# Substitutions in a minibinder against a MerR-type helix-turn-helix protein

The starting design was a helical, 93-residue minibinder directed at an HTH merR-type domain-containing protein. All structures and binding effects described here were predicted by computer, not measured at the bench.

Target sequence: MAAVPDLRPLEEVAQLVGVHPTTIRYYLRKGWITRHRKPPLVRWQPVDLDEVIELRRRAGLDQPKSRS

Starting binder sequence: SGMSLQEELLQILEEIRQRAKPGGLVWQAVDKIAAALRKHSSPAGLRAAFDRAAESLMRELEAKSPEAAFEFSKPVDEFNQELKEAIRAYLAQ

In silico complex, binder last:
């Protein structure tokens, strides 16, 4: 796979994968996903969307929510 | 008239709570979320109360039992979706 991360704000990643932001912060505290450095003047935590999707898929946590 | 937004959310939360082991750490944490929601009636108040409680309880459970923290994330994520959908529907009427 390509190694370029798809970095987005933590809260956006949470919304896209259908979890509460505290769950993403929990993943960060556990070291299960990479804690990327915040650029200067950025107030949000960068999180790799594909990394979270893969973590949840491997752990069997995701349920499809495509029917809206 | 019918059920309030708060009452609807508390009913949803009760159903989620009953799937946890009675008296366990996750069960108790979900019960504390319910208590926090009872103090608010507006969509913004309910959203903020849930967000604060979920963050605080996740950290508390993580300190007590990593297994409980992981298991607590599941009902938190499920209820977060229910809350978002219920508020959206409430505001769209």
């Amino acid at each position: 796979m390509a190694a370029v991360p798809d970095l987005r704000p933590l809260e956006e990643v949470a919304q896209l994968v259908g979890v509460h932001p505290t769950t993403i912060r929990y993943y960060l505290r556990k070291g299960w996903i990479t804690r990327h450095r915040k650029p200067p003047l950025v107030r949000w935590q960068p999180v790799d969307l594909d990394e979270v999707i893969e973590l949840r898929r491997r752990a069997g946590l995701d349920q499809p929510k495509s029917r809206s | 008239s019918g059920m309030s937004l708060q009452e609807e959310l508390l009913q949803i939360l009760e159903e989620i709570r009953q799937r946890a082991k009675p008296g366990g750490l996750v069960w108790q944490a979900v019960d504390k979320i319910a208590a926090a929601l009872r103090k608010h009636s507006s969509p913004a108040g309910l959203r903020a109360a849930f967000d604060r409680a979920a963050e605080s309880l996740m950290r508390e459970l993580e300190a007590k039992s990593p297994e409980a923290a992981f298991e607590f994330s599941k009902p938190v994520d499920e209820f977060n979706q229910e809350l978002k959908e219920a508020i959206r529907a409430y505001l769209a009427q």

The binder met the target with its third and fourth helices. From helix 3, Phe50 and Asp51 lay against the target's loop residue His20, while Glu55 and Glu62 reached a helix bearing the positively charged Arg25 and Arg29. Met58 and Ala69 of the binder rested on Tyr26 of that same target helix. From helix 4, Phe70 touched the target's Trp32 and Leu61, and Val76, Asp77, Asn80 and Gln81 lined its Gly18 to Thr23 stretch.

All substitutions below were in the binder. Each mutant was made from, and compared with, the running best, initially the starting design.

## Glu55 to Pro and Arg59 to Lys

Predicted affinity fell sharply, and the model could not place this mutant reliably. Glu55 had hydrogen-bonded to target Thr22 and formed salt bridges with Arg25 and Arg29. Proline offers neither interaction and tends to disrupt helices, making it a likelier culprit than lysine, which kept the positive charge beside target Arg29.

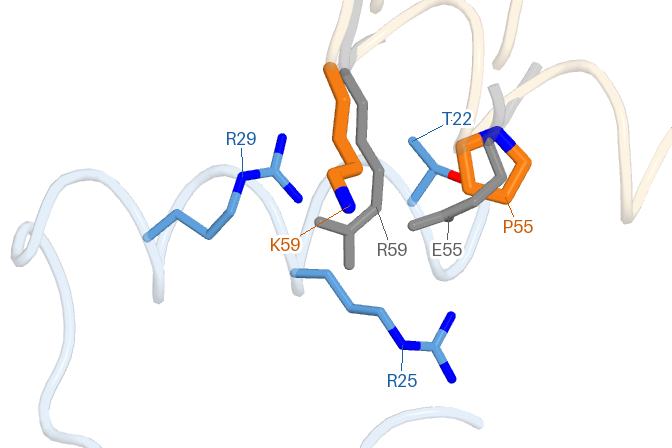
Glu55 to Pro and Arg59 to Lys near target Thr22, Arg25 and Arg29, with old side chains gray, new ones orange and target residues blue. Dashes in these pictures mark polar contacts in a single prediction; only those that persist from model to model count as bonds in the text.

## Met58 to Gln, Lys74 to Leu and Val76 to Thr

This mutant ranked far lower, with no dependable binding mode. Met58 had covered target Tyr26 and Val76 had leaned on His20, so making both more polar probably weakened the packing against those rings. Lys74 had only grazed target Leu61.

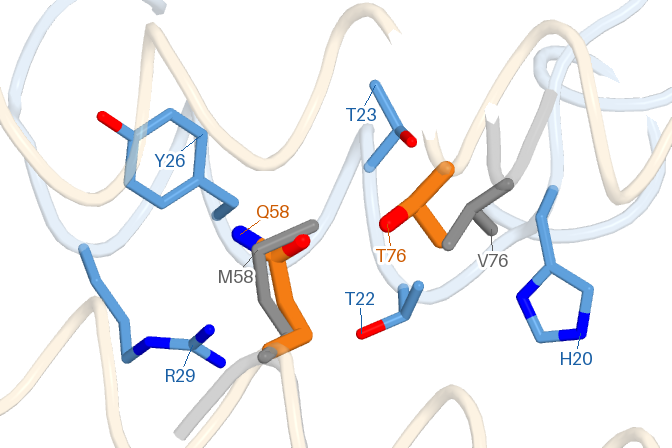
Met58 to Gln and Val76 to Thr near target His20 and Tyr26, overlaid on the earlier pose.

## Phe70 to Tyr and Glu85 to Lys

The modelled interaction became much weaker, and its geometry uncertain. Tyrosine added a hydroxyl to the ring that had sat against target Trp32 and Leu61. Glu85, in helix 4, had no lasting target contact, though reversing its charge could have been unfavorable near an arginine-rich surface. The contacts did not settle which mattered.

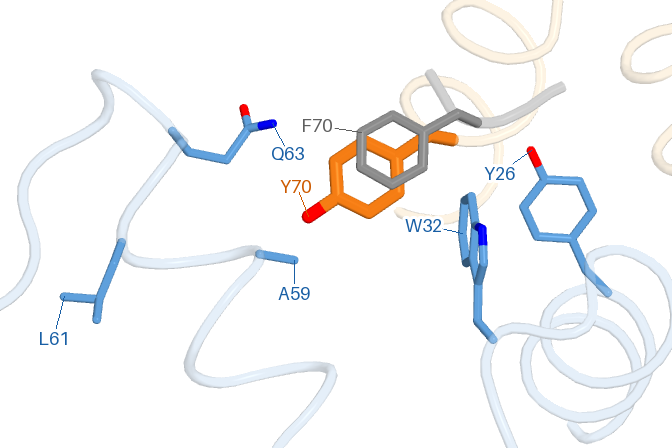
Phe70 to Tyr near target Trp32 and Leu61.

## Glu62 to Asp, Ala69 to Arg and Glu85 to Arg

By the model, this mutant was far less likely to bind, and no clear pose emerged. The shorter aspartate may have struggled to reproduce Glu62's salt bridge with target Arg29. Arginine at 69 put a long, positive side chain where a methyl group had met target Tyr26, while position 85 again reversed charge.

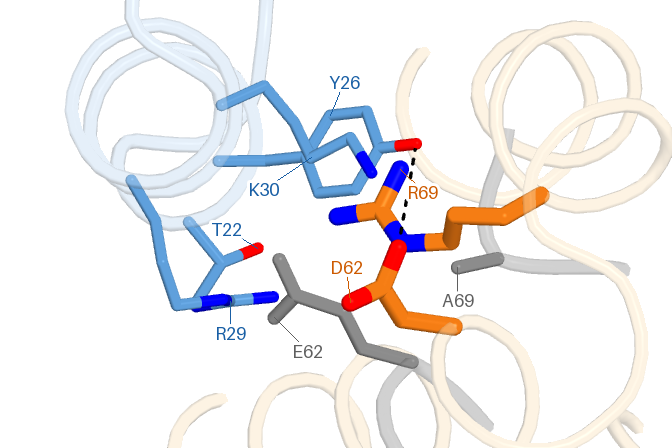
Glu62 to Asp and Ala69 to Arg near target Tyr26, Arg29 and Lys30.

## Met58 to Phe, Arg59 to Lys and Phe70 to Ile

The ranking dropped steeply, and the complex could not be modelled with confidence. Positions 58 and 70 stayed hydrophobic but changed shape: a rigid ring replaced the flexible methionine on target Tyr26, and a branched chain replaced the ring on Trp32 and Leu61. Hydrophobicity alone may not have sufficed, although Lys59 could also have contributed.

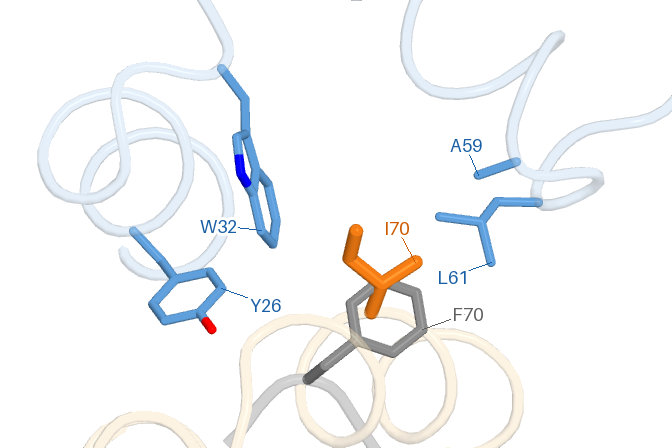
Phe70 to Ile near target Trp32 and Leu61.

## Phe50 to Trp and Phe70 to Ile

A large fall in predicted affinity followed, without a trustworthy pose. Tryptophan may have been too bulky for Phe50's place against target His20, and isoleucine may have covered Trp32 and Leu61 less well. Both aromatic contacts changed together, so their effects could not be separated.

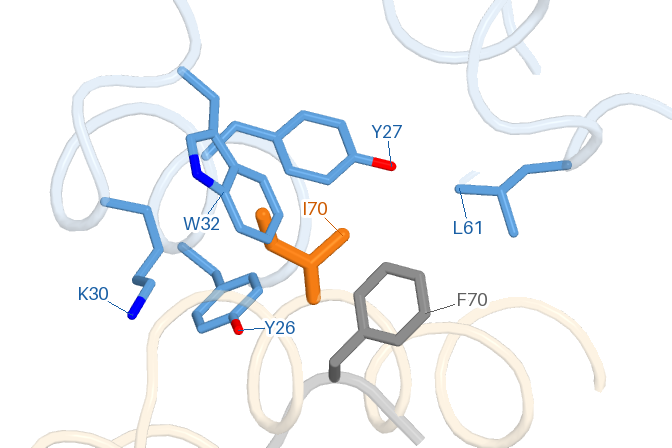
Phe70 to Ile near target Trp32 and Leu61, superimposed on the earlier pose.

## Met58 to Phe and Glu62 to Ile

This pair ranked far below the running best and left the binder's placement unresolved. Both original residues, one helical turn apart, had touched target Tyr26. Their replacements probably reshaped that shared surface, and isoleucine could not form Glu62's salt bridge with target Arg29.

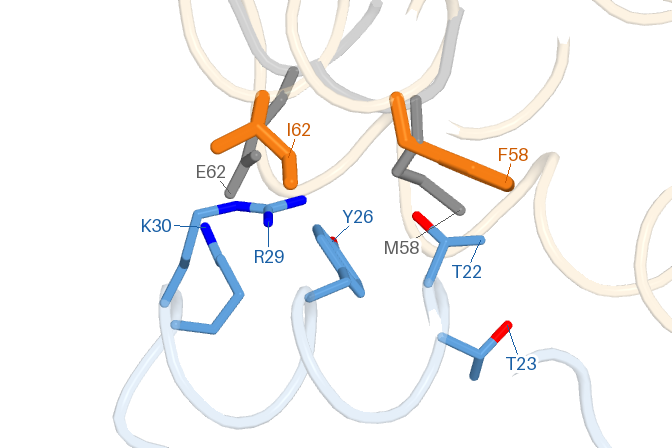
Met58 to Phe and Glu62 to Ile near target Tyr26 and Arg29, laid over the earlier pose.

## Asn80 to Arg and Glu85 to Pro

The modelled interaction weakened greatly, with no convincing arrangement of the two chains. Arginine may have crowded target His20, where the compact Asn80 had rested, and proline may have distorted helix 4. The starting design remained the running best.

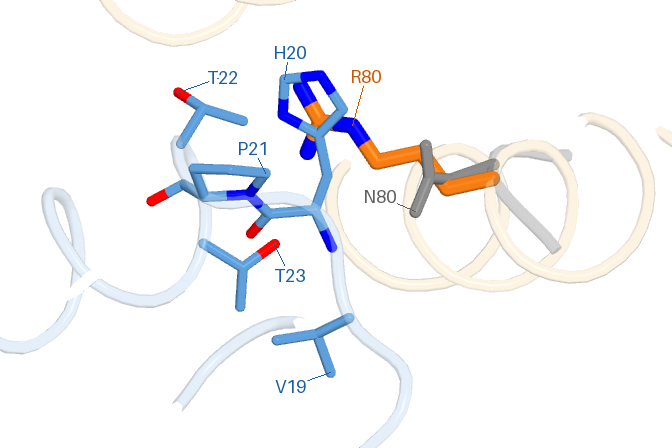
Asn80 to Arg near target His20, overlaid on the earlier pose.

## Trp27 to Arg, Arg59 to Tyr and Pro66 to Asp

Predicted affinity rose sharply, and this mutant became the running best. Pro66, in helix 4, had only brushed target Tyr26 and Lys30. Asp66 formed a salt bridge with Lys30 and a hydrogen bond from its own backbone to Tyr26. Tyr59 still packed against target Arg29 but replaced a like-charge pairing with a hydrogen bond. Position 27, in helix 2, had no persistent target contact before or after.

Elsewhere, Lys74 settled against target Leu61 and Asp77 paired with target Arg56, while Glu55 lost its bridge to Arg29 and Gln81 its hydrogen bond to the Gly18 backbone. The new charge pair at 66 was a plausible source of the gain, but all three substitutions arrived, and were carried forward, together.

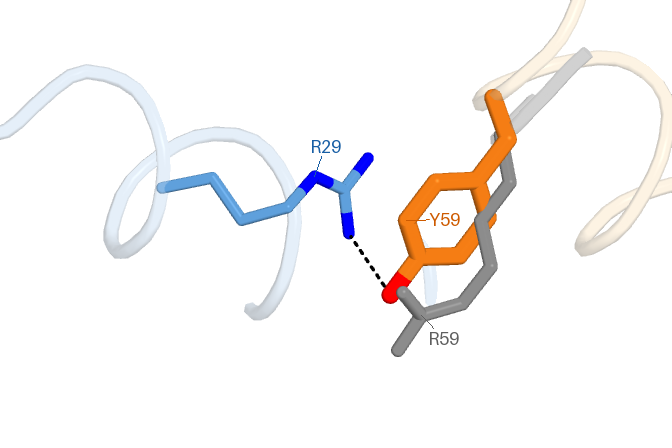
Arg59 to Tyr beside target Arg29.

## Lys32 to Arg and Ser73 to His

The mutant ranked lower and was not kept. Ser73 had scarcely reached target Thr23. The larger histidine packed against target Leu61, but Lys74 lost its own contact there, suggesting an exchange of contacts with little to gain. Binder position 32, in helix 2, stayed out of the interface.

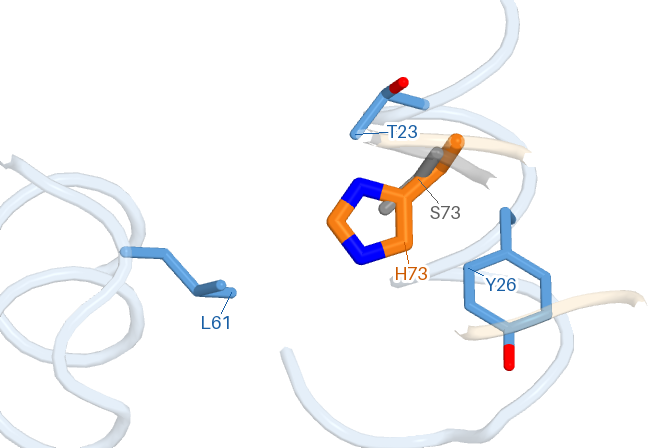
Ser73 to His near target Thr23, Tyr26 and Leu61.

## Arg47 to Leu, Glu62 to Tyr and Lys74 to Arg

Binding became far less likely by the model, which found no reliable pose. Tyrosine removed the charge that had paired Glu62 with target Arg29, a plausible cost. Arg47 had only skimmed target His20, and Arg74 altered the side chain lying on target Leu61.

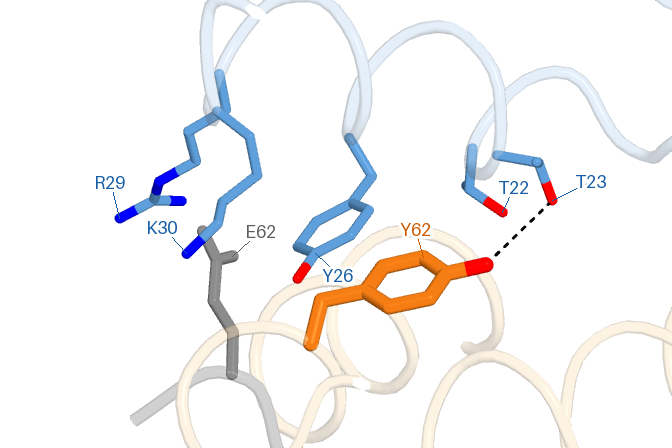
Glu62 to Tyr near target Tyr26, Arg29 and Lys30.

## Arg47 to Gln, Tyr59 to Glu and Glu62 to Tyr

Predicted affinity fell. Here Tyr62 did find a place, packing on target Tyr26, Arg29 and Lys30 and hydrogen-bonding to the Arg29 backbone, but the salt bridge was gone. Glu59 hardly reached Arg29 despite its complementary charge, and Gln47 made no steady contact.

Asp66 gained a hydrogen bond to target Tyr26, while the Lys74 contact with Leu61 and the Asp77 bridge to Arg56 disappeared. Broader packing at 62 apparently did not offset the losses.

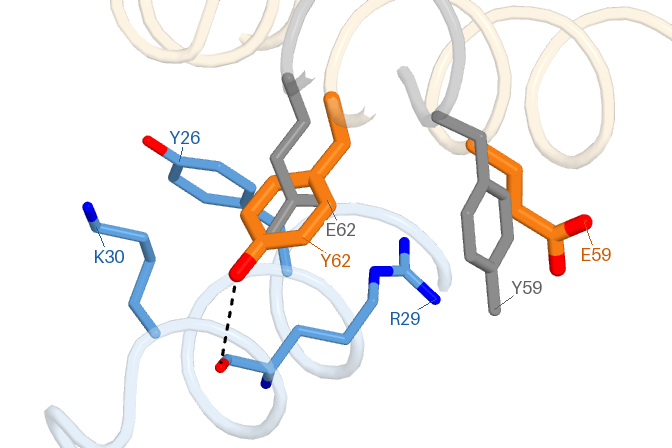
Tyr59 to Glu and Glu62 to Tyr near target Tyr26, Arg29 and Lys30.

## Tyr59 to Arg and Leu91 to Arg

The modelled interaction grew stronger, making this the new running best. Restoring Arg59 gave up a hydrogen bond and again put positive charge beside target Arg29. However, Glu55 regained its salt bridge to Arg29, while Asp77 lost its bridge to Arg56. Position 91, in helix 4, had no regular target contact in either form.

These trades did not clearly explain the improvement. They did show that Tyr59 was not needed to keep the earlier gain.

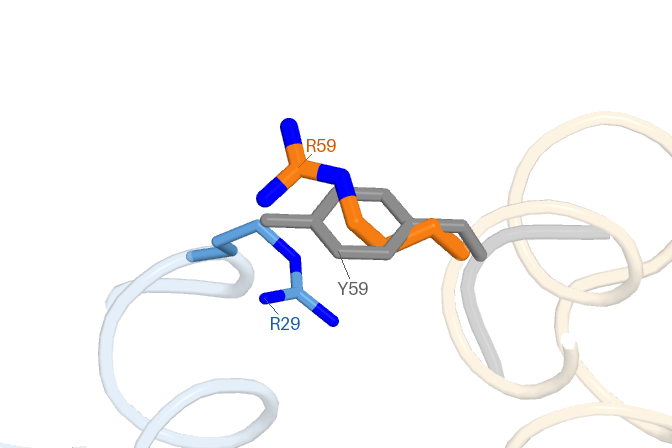
Tyr59 to Arg beside target Arg29.

## Glu55 to Tyr, Arg59 to Glu and Ser73 to Ile

This combination ranked below the running best. Tyr55 spread over target His20, Pro21, Thr22 and Arg25 and hydrogen-bonded to Arg25, but gave up both salt bridges and the hydrogen bond to Thr22. Glu59 again made only marginal contact with Arg29.

Ile73 packed on target Thr23 and Tyr26, yet Asp51, Phe70 and Asp77 lost packing on His20, Leu61 and Thr23, respectively. The added bulk may have nudged the binder out of position.

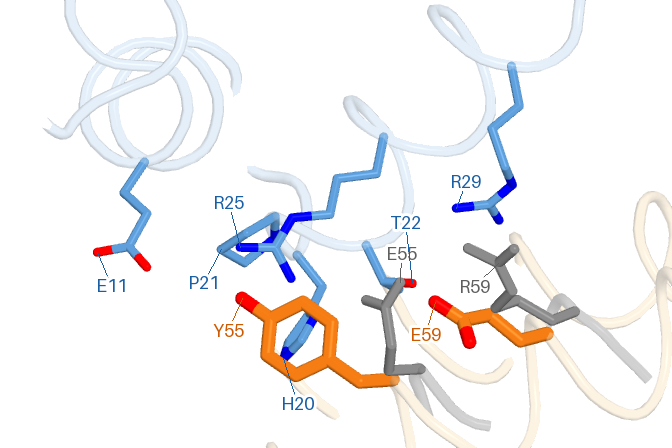
Glu55 to Tyr and Arg59 to Glu near target Thr22, Arg25 and Arg29.

## Met58 to Gln, Glu62 to Gln and Phe70 to Pro

Predicted affinity plunged, and no pose could be assigned with confidence. The glutamines made the contact with target Tyr26 more polar at 58 and removed the charge facing Arg29 at 62. Proline took away the ring against target Trp32 and Leu61 and may also have bent helix 4.

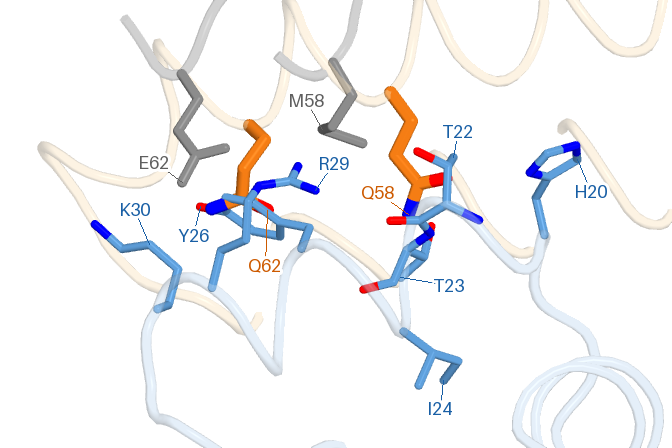
Met58 to Gln and Glu62 to Gln near target Tyr26 and Arg29, superimposed on the earlier pose.

## Asp66 to Glu and Phe70 to Tyr

The ranking was essentially unchanged, and the running best was retained. Glu66 preserved the salt bridge with target Lys30 and added packing against it, while Tyr70 kept the contacts with Trp32 and Leu61. Tyrosine was therefore tolerated here, so its earlier poor showing may have reflected the accompanying Glu85 to Lys or the different background.

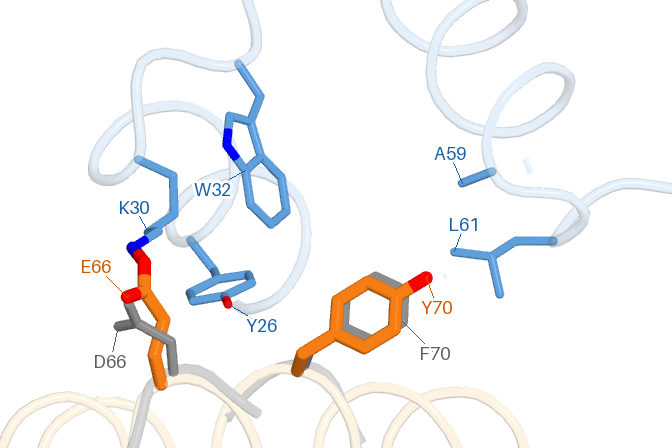
Asp66 to Glu and Phe70 to Tyr near target Lys30, Trp32 and Leu61.

## Phe50 to Leu, Ala54 to Ser and Asp77 to Ile

By the model, this mutant was much less likely to bind and had no well-defined placement. Asp77 had hydrogen-bonded to target Thr23 and the His20 backbone, which an isoleucine side chain cannot do. Leu50 also removed a ring from His20, and Ser54 added a hydroxyl where alanine had lightly touched target His20 and Thr22.

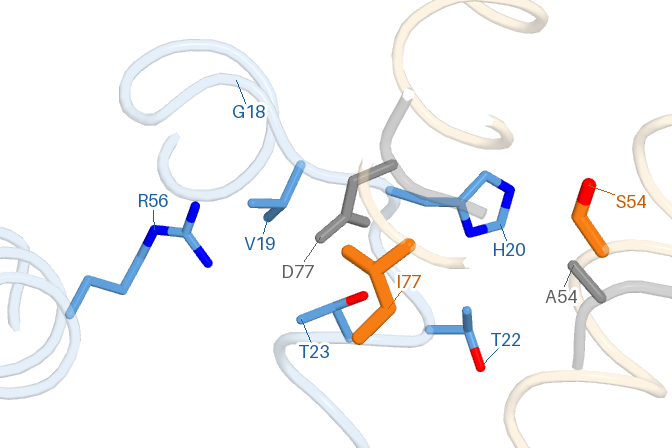
Ala54 to Ser and Asp77 to Ile near target His20, Thr22 and Thr23, laid over the earlier pose.

## Val76 to Leu and Asp77 to Asn

Predicted affinity held about level, and neither substitution was adopted. Leu76 shifted its packing from target His20 to Thr22. Asn77 reproduced both of aspartate's hydrogen bonds and its packing on target Val19 and Thr23, suggesting that hydrogen bonding mattered more than charge at this position.

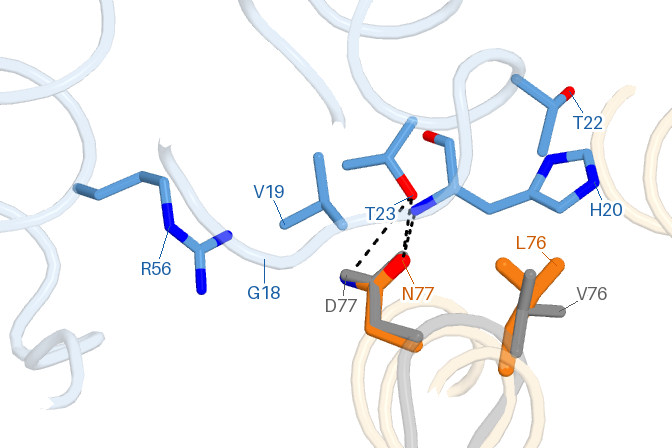
Val76 to Leu and Asp77 to Asn near target Val19, His20, Thr22 and Thr23.

## The final design and what this target wants

The best design carried Trp27 to Arg, Pro66 to Asp and Leu91 to Arg. It ranked far higher than the start and had a confidently modelled interface.

Final binder sequence: SGMSLQEELLQILEEIRQRAKPGGLVRQAVDKIAAALRKHSSPAGLRAAFDRAAESLMRELEAKSDEAAFEFSKPVDEFNQELKEAIRAYRAQ

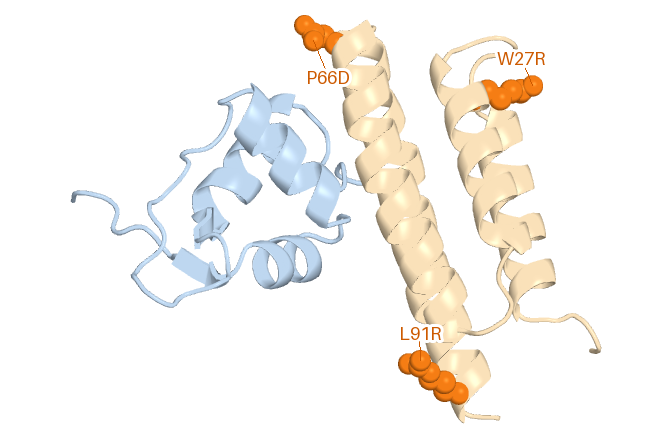
The final complex, with the target pale blue, the binder pale orange and side chains that differ from the start as orange spheres.

The predictions favored acidic side chains facing the target's basic helix: Glu55 for Arg25 and Arg29, Glu62 for Arg29, and Asp or Glu at 66 for Lys30. Charge matching had limits, since binder position 59 accommodated Arg or Tyr, whereas both mutants with Glu there ranked lower.

For packing, they favored Met58 and a small Ala69 on target Tyr26, and Phe or Tyr at 70 against Trp32 and Leu61. Around target His20, the preferred set was Phe50, Asp51, Asn80, Val or Leu at 76, and a hydrogen-bonding Asp or Asn at 77.

Mutants fared worse in the model when they introduced prolines into helices 3 or 4, traded salt bridges for bulk, enlarged Ser73, or replaced Met58 or the non-contacting Glu85. Because substitutions always came in groups, these preferences remained inferences about individual positions.